# Tuning a minibinder against an FeS cluster biogenesis protein

The target was an FeS cluster biogenesis domain-containing protein from Pseudomonadota: MIKITDAAAAQIRAANNNPDVFEMILRVAAYQEDDGSVNYGMGFDTEREADEHLVVNGIEILIAASSTPYLQGVTLDFVEMNPGDMRFIFIPPYSAEDGPESDSEPDADATSAE

The starting binder had 65 residues: PRAFERFRRVFLGENQPVYEIIELAEAGRRAEAARELERYIEGFRDDFSEPSIAVMEEFLEELRQ

Here is the predicted structure of the unmutated complex.
């Protein structure tokens, strides 16, 4: 289950007060790229038929079924990256030692193209 | 400016992929902003509902003017 810190919840609630999005619900999304890395996204949205609808730390969130596996144990936080520069970040779950998945078979040459 | 402001409000401008797009747009680097926004749309198209995708597509259209 995804976690949301108090700092992130406060910022989401403040952003949700905007008239343009007052009736919308935060969507949290994730997908895995070919190299095994996970990309995260967030934005206000409307509910779709297959969504998981959760309430986490007082925040309603929508998660598409395809995103669910990549959000387990992830923490959404709101932190100061640099002085005066606040950002949302997604923190993967703690793993005591062992990575959550195998090497995922990236190419020998690392995506050569990159 | 209306599509841009709506994009910023809907997609939460403090979240990192969106922040970069906004930064490029504010710097007047519209072609670069459009390319990054296209990438974001392609990555998340199946995760967001059509109204929210439309917010991004309207901003993309504005950038390409």
């Amino acid at each position: 289950m995804i976690k949301i810190t108090d700092a992130a919840a406060a910022q989401i609630r403040a952003a949700n007060n905007n008239p343009d999005v007052f009736e919308m619900i935060l969507r949290v999304a994730a997908y895995q790229e070919d190299d095994g890395s996970v990309n995260y996204g967030m934005g206000f949205d409307t509910e779709r038929e297959a969504d998981e609808h959760l309430v986490v730390n007082g925040i309603e969130i929508l998660i598409a079924a395809s995103s669910t596996p990549y959000l387990q144990g992830v923490t959404l936080d709101f932190v100061e990256m640099n002085p005066g520069d606040m950002r949302f970040i997604f923190i993967p779950p703690y793993s005591a030692e062992d990575g959550p998945e195998s090497d995922s078979e990236p190419d020998a040459d690392a995506t050569s193209a990159e | 400016p209306r599509a841009f402001e709506r994009f910023r409000r809907v997609f939460l401008g403090e979240n990192q992929p969106v922040y970069e797009i906004i930064e490029l747009a504010e710097a007047g680097r519209r072609a670069e902003a459009a390319r990054e926004l296209e990438r974001y749309i392609e990555g998340f198209r199946d995760d967001f509902s059509e109204p929210s995708i439309a917010v991004m597509e309207e901003f993309l259209e504005e950038l390409r003017q």

The site centred on the target's strands, with hydrophobic M42, F44, F78 and F88, a patch around A29 and Y31, and charged R27, D45, R48 and R87. Every structure and binding effect here came from computation, with nothing measured. In each round, a script mutated the best design so far, which we call the parent.

## Round 1: Q16→E

We began at binder loop residue Q16, which grazed target R87. The mutation was predicted to be neutral, and the parent stayed. E16 formed a salt bridge with R87, perhaps too exposed to water to add much.

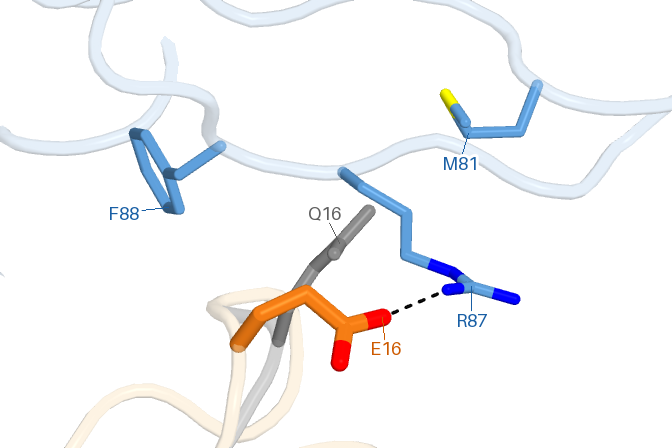
Q16→E near target M81, R87 and F88, with the old side chain gray, the new one orange and target residues blue. Only one of the repeated predictions is pictured each time, with dashes for its possible hydrogen bonds; the text counts only contacts that most of the models share.

## Round 2: R9→V, F11→Q, F44→N

Binder R9 touched target N18 and paired with D20, while binder F11 brushed target M42 and G43. Binder F44 lay against target A29, Y31 and N39 through G41. The variant scored far below the parent. It could not be placed reliably on the target, so no contacts explained the drop.

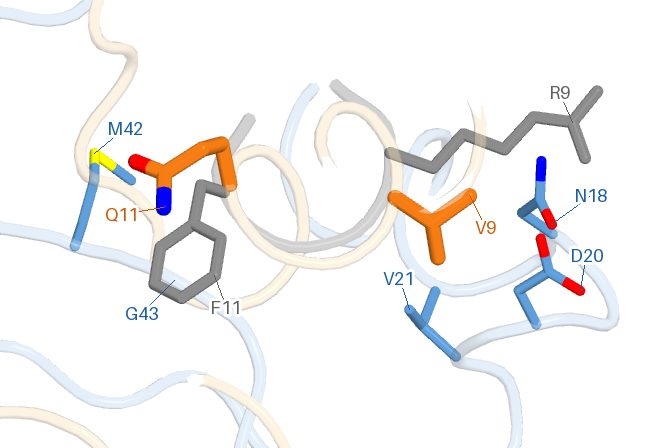
R9→V and F11→Q, overlaid on the parent's pose, near target N18, D20 and M42.

## Round 3: G43→V

G43, in the binder's third helix, hardly reached target Y31. Valine there made a poorer predicted binder. It rested against Y31, and nearby contacts grew too, leaving the decline unexplained.

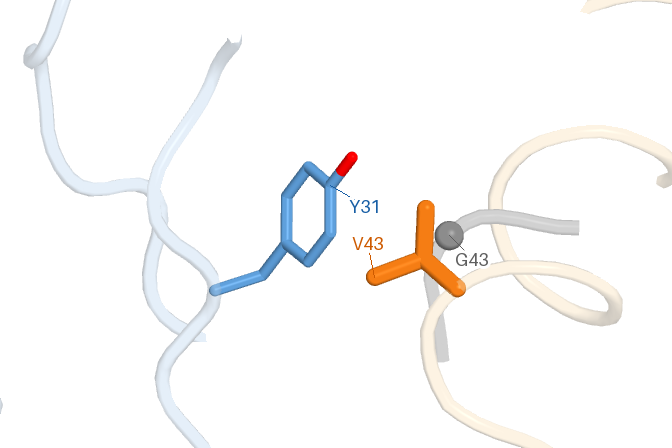
G43→V beside target Y31.

## Round 4: F4→M, Q16→E, D47→A

Binder F4 had no lasting contact, and Q16 grazed target R87. Binder D47 touched target A29 and hydrogen-bonded to S66, S67 and, through its backbone, R27 and R48. Together the mutations were predicted to boost binding, and all were carried forward.

M4 remained uninvolved, E16 paired with R87, and A47 kept just the backbone bond to R27. Since Q16→E alone had been neutral, sparing an aspartate partial burial may have helped, though no variant isolated that change.

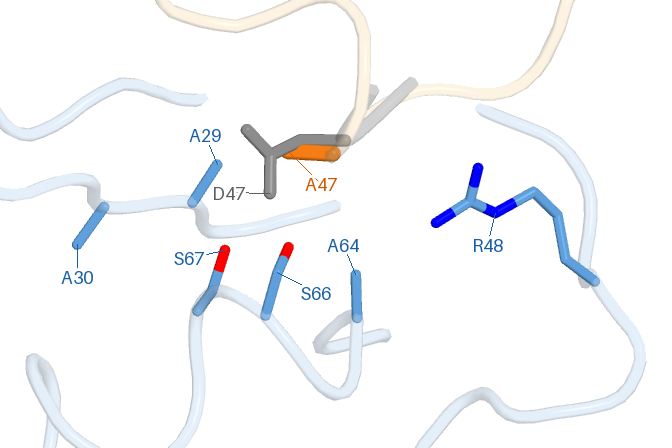
D47→A near target A29, R48, S66 and S67.

## Round 5: L12→E, Y40→R, G43→S

Binder L12 nestled among target M42, G43, F44 and F88. Binder Y40 skimmed target G41 and M42, and binder G43 skimmed target Y31. This variant was expected to be a much weaker binder. S43 hydrogen-bonded to Y31, but E12 scarcely met F88, and binder E14 lost target F78 and F88. A charge probably suited that hydrophobic patch poorly.

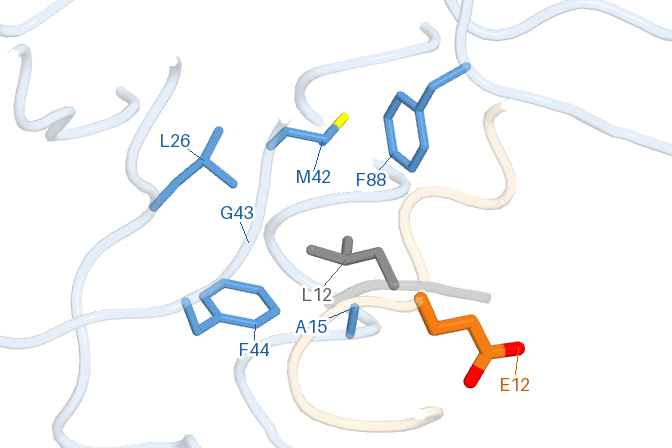
L12→E near target M42, F44 and F88.

## Round 6: V10→L, A47→E, F48→Y

Binder V10 touched target V21 and the F44 backbone, and A47 bonded to target R27. Binder F48 sat against target R27, A29, M42, G43 and D45. The combination was predicted to be deleterious. L10 kept valine's contacts, E47 regained aspartate's, and Y48 bonded to M42's backbone but left G43 and D45. Burying polar groups may have cost more than their bonds repaid.

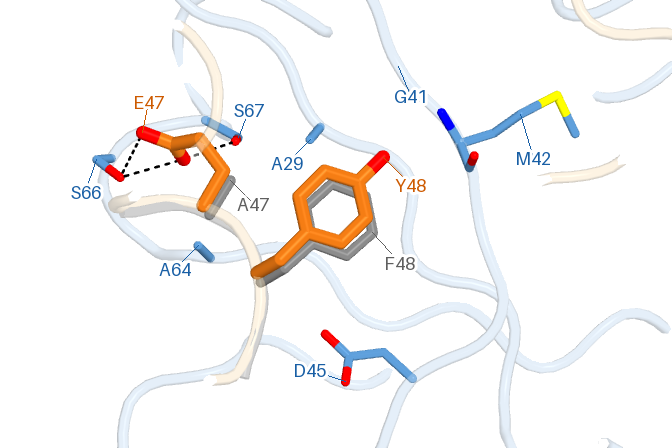
F48→Y and A47→E near target A29, M42, S66 and S67.

## Round 7: V10→M, F48→M, S52→D

Binder V10 and F48 began with those same contacts, while S52, in the fourth helix, hydrogen-bonded to target D45 and the F44 backbone. These changes were predicted to diminish binding sharply. M10 traded target V21 for M24, M48 retained only R27, and D52 sat beside D45. Lost aromatic packing and like-charge repulsion were both plausible causes.

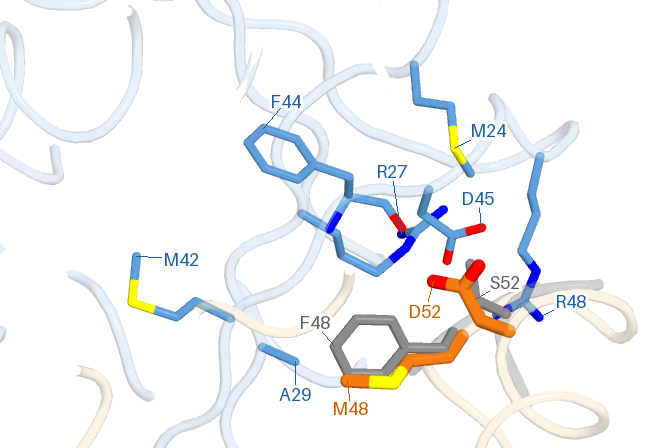
F48→M and S52→D near target R27, M42 and D45.

## Round 8: E14→Q, N15→S, S52→A

In the binder's loop, E14 lay against target F78 and F88, and N15 against target M42. Binder S52 still bonded to target F44 and D45. The result scored above the parent and replaced it.

Q14 kept a backbone bond to F88 and added hydrogen bonds to target Q11 and the M86 backbone. S15 touched M42 and F88, while A52 merely brushed D45. An amide can donate hydrogen bonds where a carboxylate cannot, which may have contributed, but the credit belonged to the set.

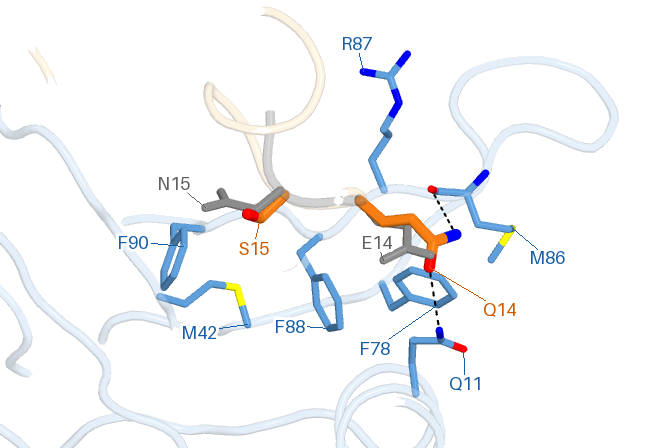
E14→Q and N15→S near target Q11, F78, M86 and F88.

## Round 9: Q14→Y, S15→L, S49→K

Binder Q14 and S15 held the contacts we just saw, and S49 bonded to target D45 and touched R48. A far poorer predicted binder emerged. Y14 lost the bonds to Q11 and M86, L15 reached target G41 and F90, and K49 gave up the side-chain bond to D45 for others at target T46 and E47. Bulk apparently substituted badly for well-placed polar groups.

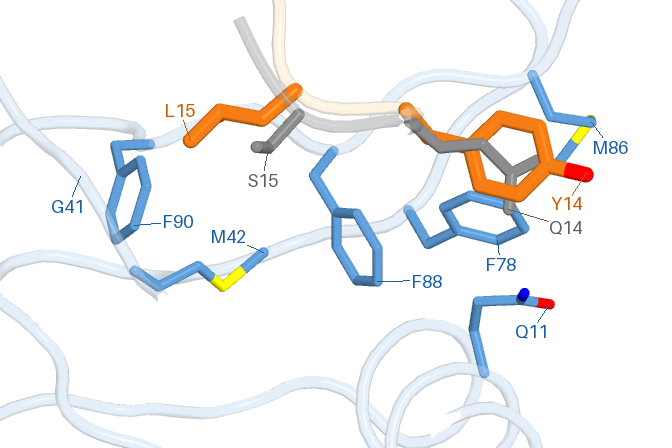
Q14→Y and S15→L near target Q11, F78, F88 and F90.

## Round 10: Y19→T

Y19, in the binder's second helix, leaned on target R87. Threonine was predicted to diminish binding. It still touched R87, although binder F11 lost target G43. An aromatic ring likely offered arginine a better surface.

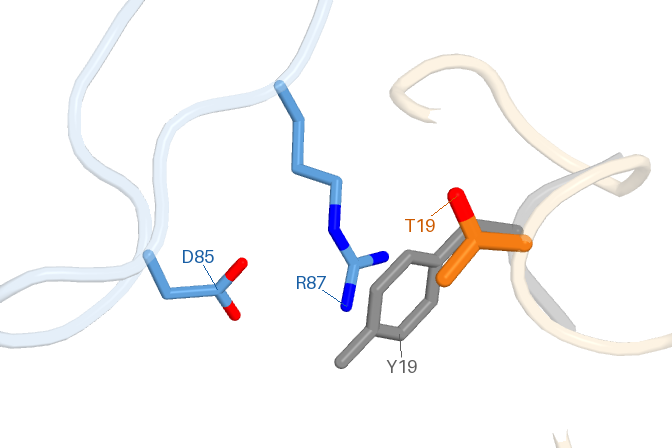
Y19→T near target D85 and R87.

## Round 11: L12→I, Q14→W, A52→Y

Binder L12 occupied the hydrophobic patch, Q14 bonded to target Q11, M86 and F88, and A52 grazed target D45. The trio was predicted to be strongly deleterious. I12 reached target A15 and L26, Y52 met target G43 through D45, and W14 touched only target G41. New backbone bonds to target Y40 and M42 suggested that the loop had shifted into a less favorable arrangement.

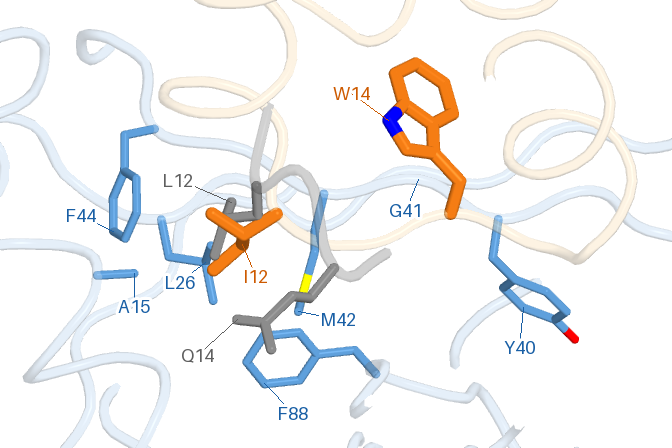
L12→I and Q14→W near target L26, G41, M42 and F88.

## Round 12: L12→W, Y19→D, F44→V

Binder L12 sat in its patch, Y19 on target R87, and binder F44 across the strands around target Y31. The design scored far below its parent. W12 reached target A15 and L26, and D19 formed a salt bridge with R87, but V44 kept only Y31. Losing the rings at 19 and 44, or crowding at 12, could have been responsible.

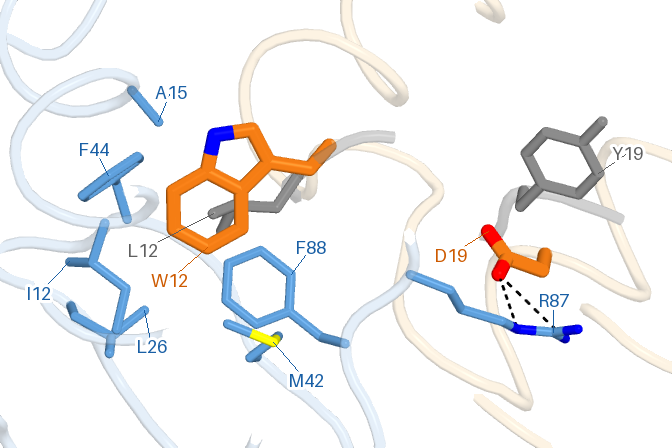
L12→W and Y19→D near target A15, L26, R87 and F88.

## Round 13: F44→H

Binder F44 covered target A29 through Y31 and N39 through G41. Histidine was predicted to be beneficial, giving us a new parent. H44 kept target A29, A30, Y31 and Y40, while the binder's own Y40 settled against target G41. A smaller, more polar ring may have fitted this surface better.

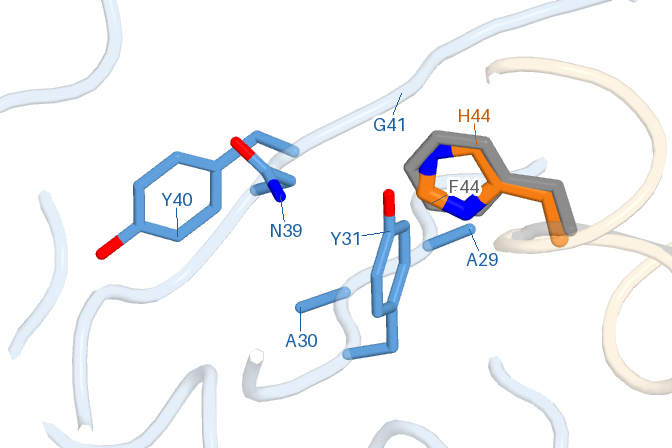
F44→H near target A29, A30, Y31 and Y40.

## Round 14: V10→N

V10, in the binder's first helix, shared a backbone hydrogen bond with target F44. The mutant was expected to be a weaker binder. N10 preserved that bond and touched target V21, so the contacts offered no clear reason.

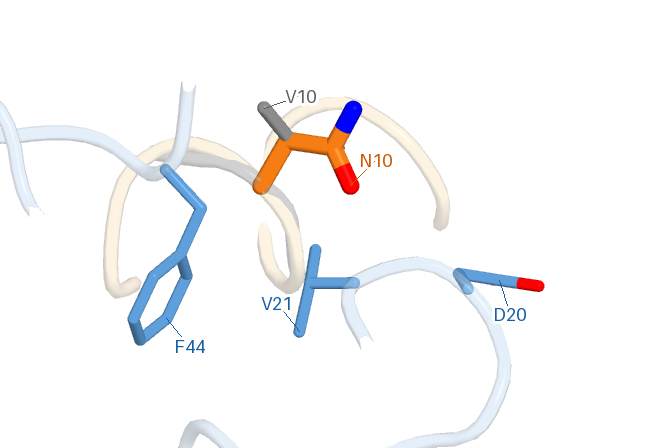
V10→N near target D20, V21 and F44.

## Round 15: Y19→E

We returned to binder Y19, resting on target R87. Glutamate scored below tyrosine. E19 still touched R87, and binder E23 gained a salt bridge to it. As with threonine, the missing ring seemed the likeliest cause.

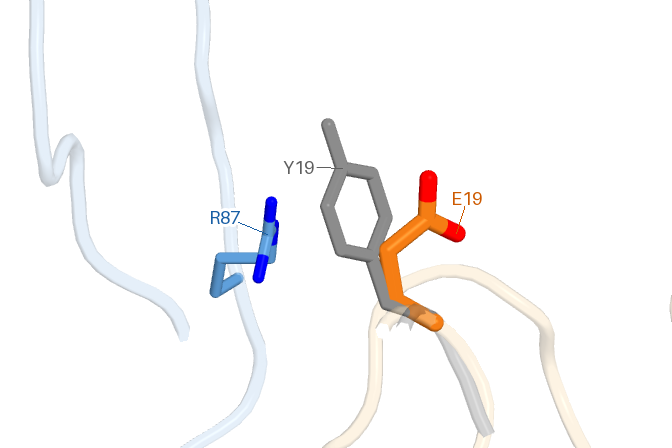
Y19→E beside target R87.

## Round 16: S15→N, E16→G, A47→H

Binder S15 touched target M42 and F88, E16 paired with target R87, and A47's backbone bonded to target R27 and R48. This set gave a poorer predicted binder. N15 kept serine's contacts, G16 lost the salt bridge, and H47 left R48 and spread over target A29 through Y31. Binder H44 lost A30, hinting at competition for space.

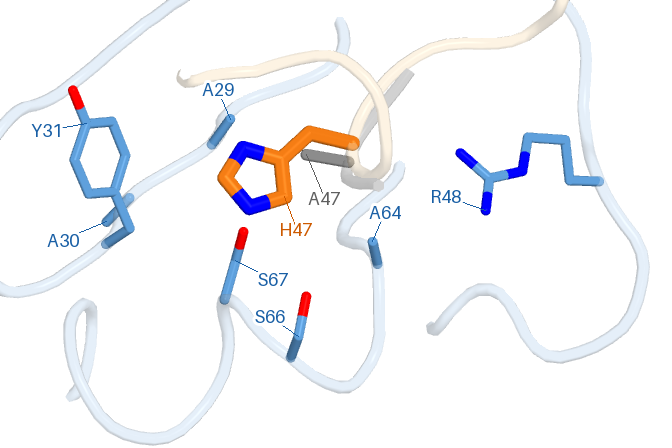
A47→H near target A29, A30, Y31 and R48.

## Round 17: F48→W

Binder F48 lay against target R27, A29, M42 and G43, its backbone bonded to R48. Tryptophan was predicted to diminish binding greatly. W48 added target D45 but lost the R48 bond, and binder L12 came away from target G43 and F88. The larger ring probably disturbed neighboring packing.

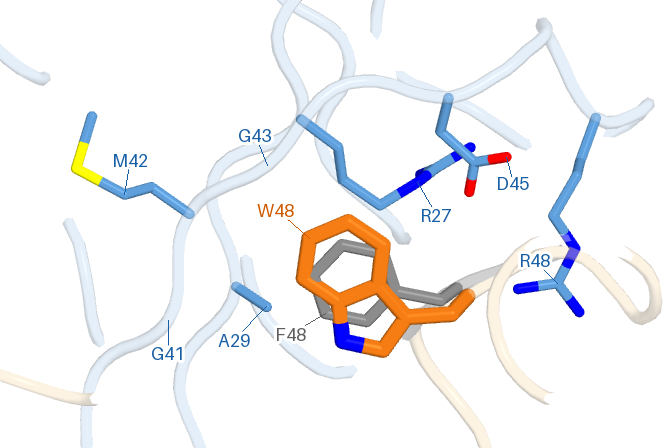
F48→W near target R27, A29, M42 and D45.

## What the predictions favored

The best design came from round 13 and carried F4→M, E14→Q, N15→S, Q16→E, F44→H, D47→A and S52→A. It had a confidently modelled interface and was expected to be a much stronger binder than the start.

Its sequence was: PRAMERFRRVFLGQSEPVYEIIELAEAGRRAEAARELERYIEGHRDAFSEPAIAVMEEFLEELRQ

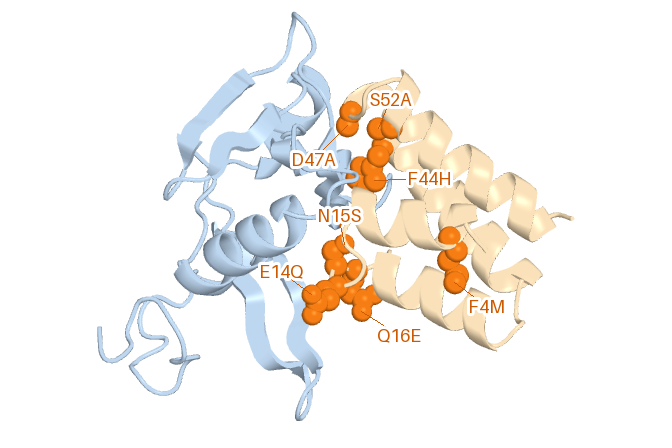
The final complex, with the target pale blue, the binder pale orange and mutated side chains as orange spheres.

So what did this target want? The predictions favored hydrophobic anchors of the right size: binder L12 against target M42, F44 and F88, and binder F48 against target R27, A29 and M42. They preferred histidine at binder position 44, beside target Y31, and tyrosine at 19, on target R87. On evidence from combined mutations, they also favored a hydrogen-bonding glutamine at binder position 14 and small residues at 15, 47, 49 and 52. Salt bridges from binder R9 and E16 and the backbone bond from V10 rounded out the interface.

The predictions argued against charge at binder position 12, acids at 47 or 52, tryptophan at 48 and bulkier residues in the loop from 12 to 15. Extra contacts alone were a poor guide, since several variants gained them and still scored below their parent.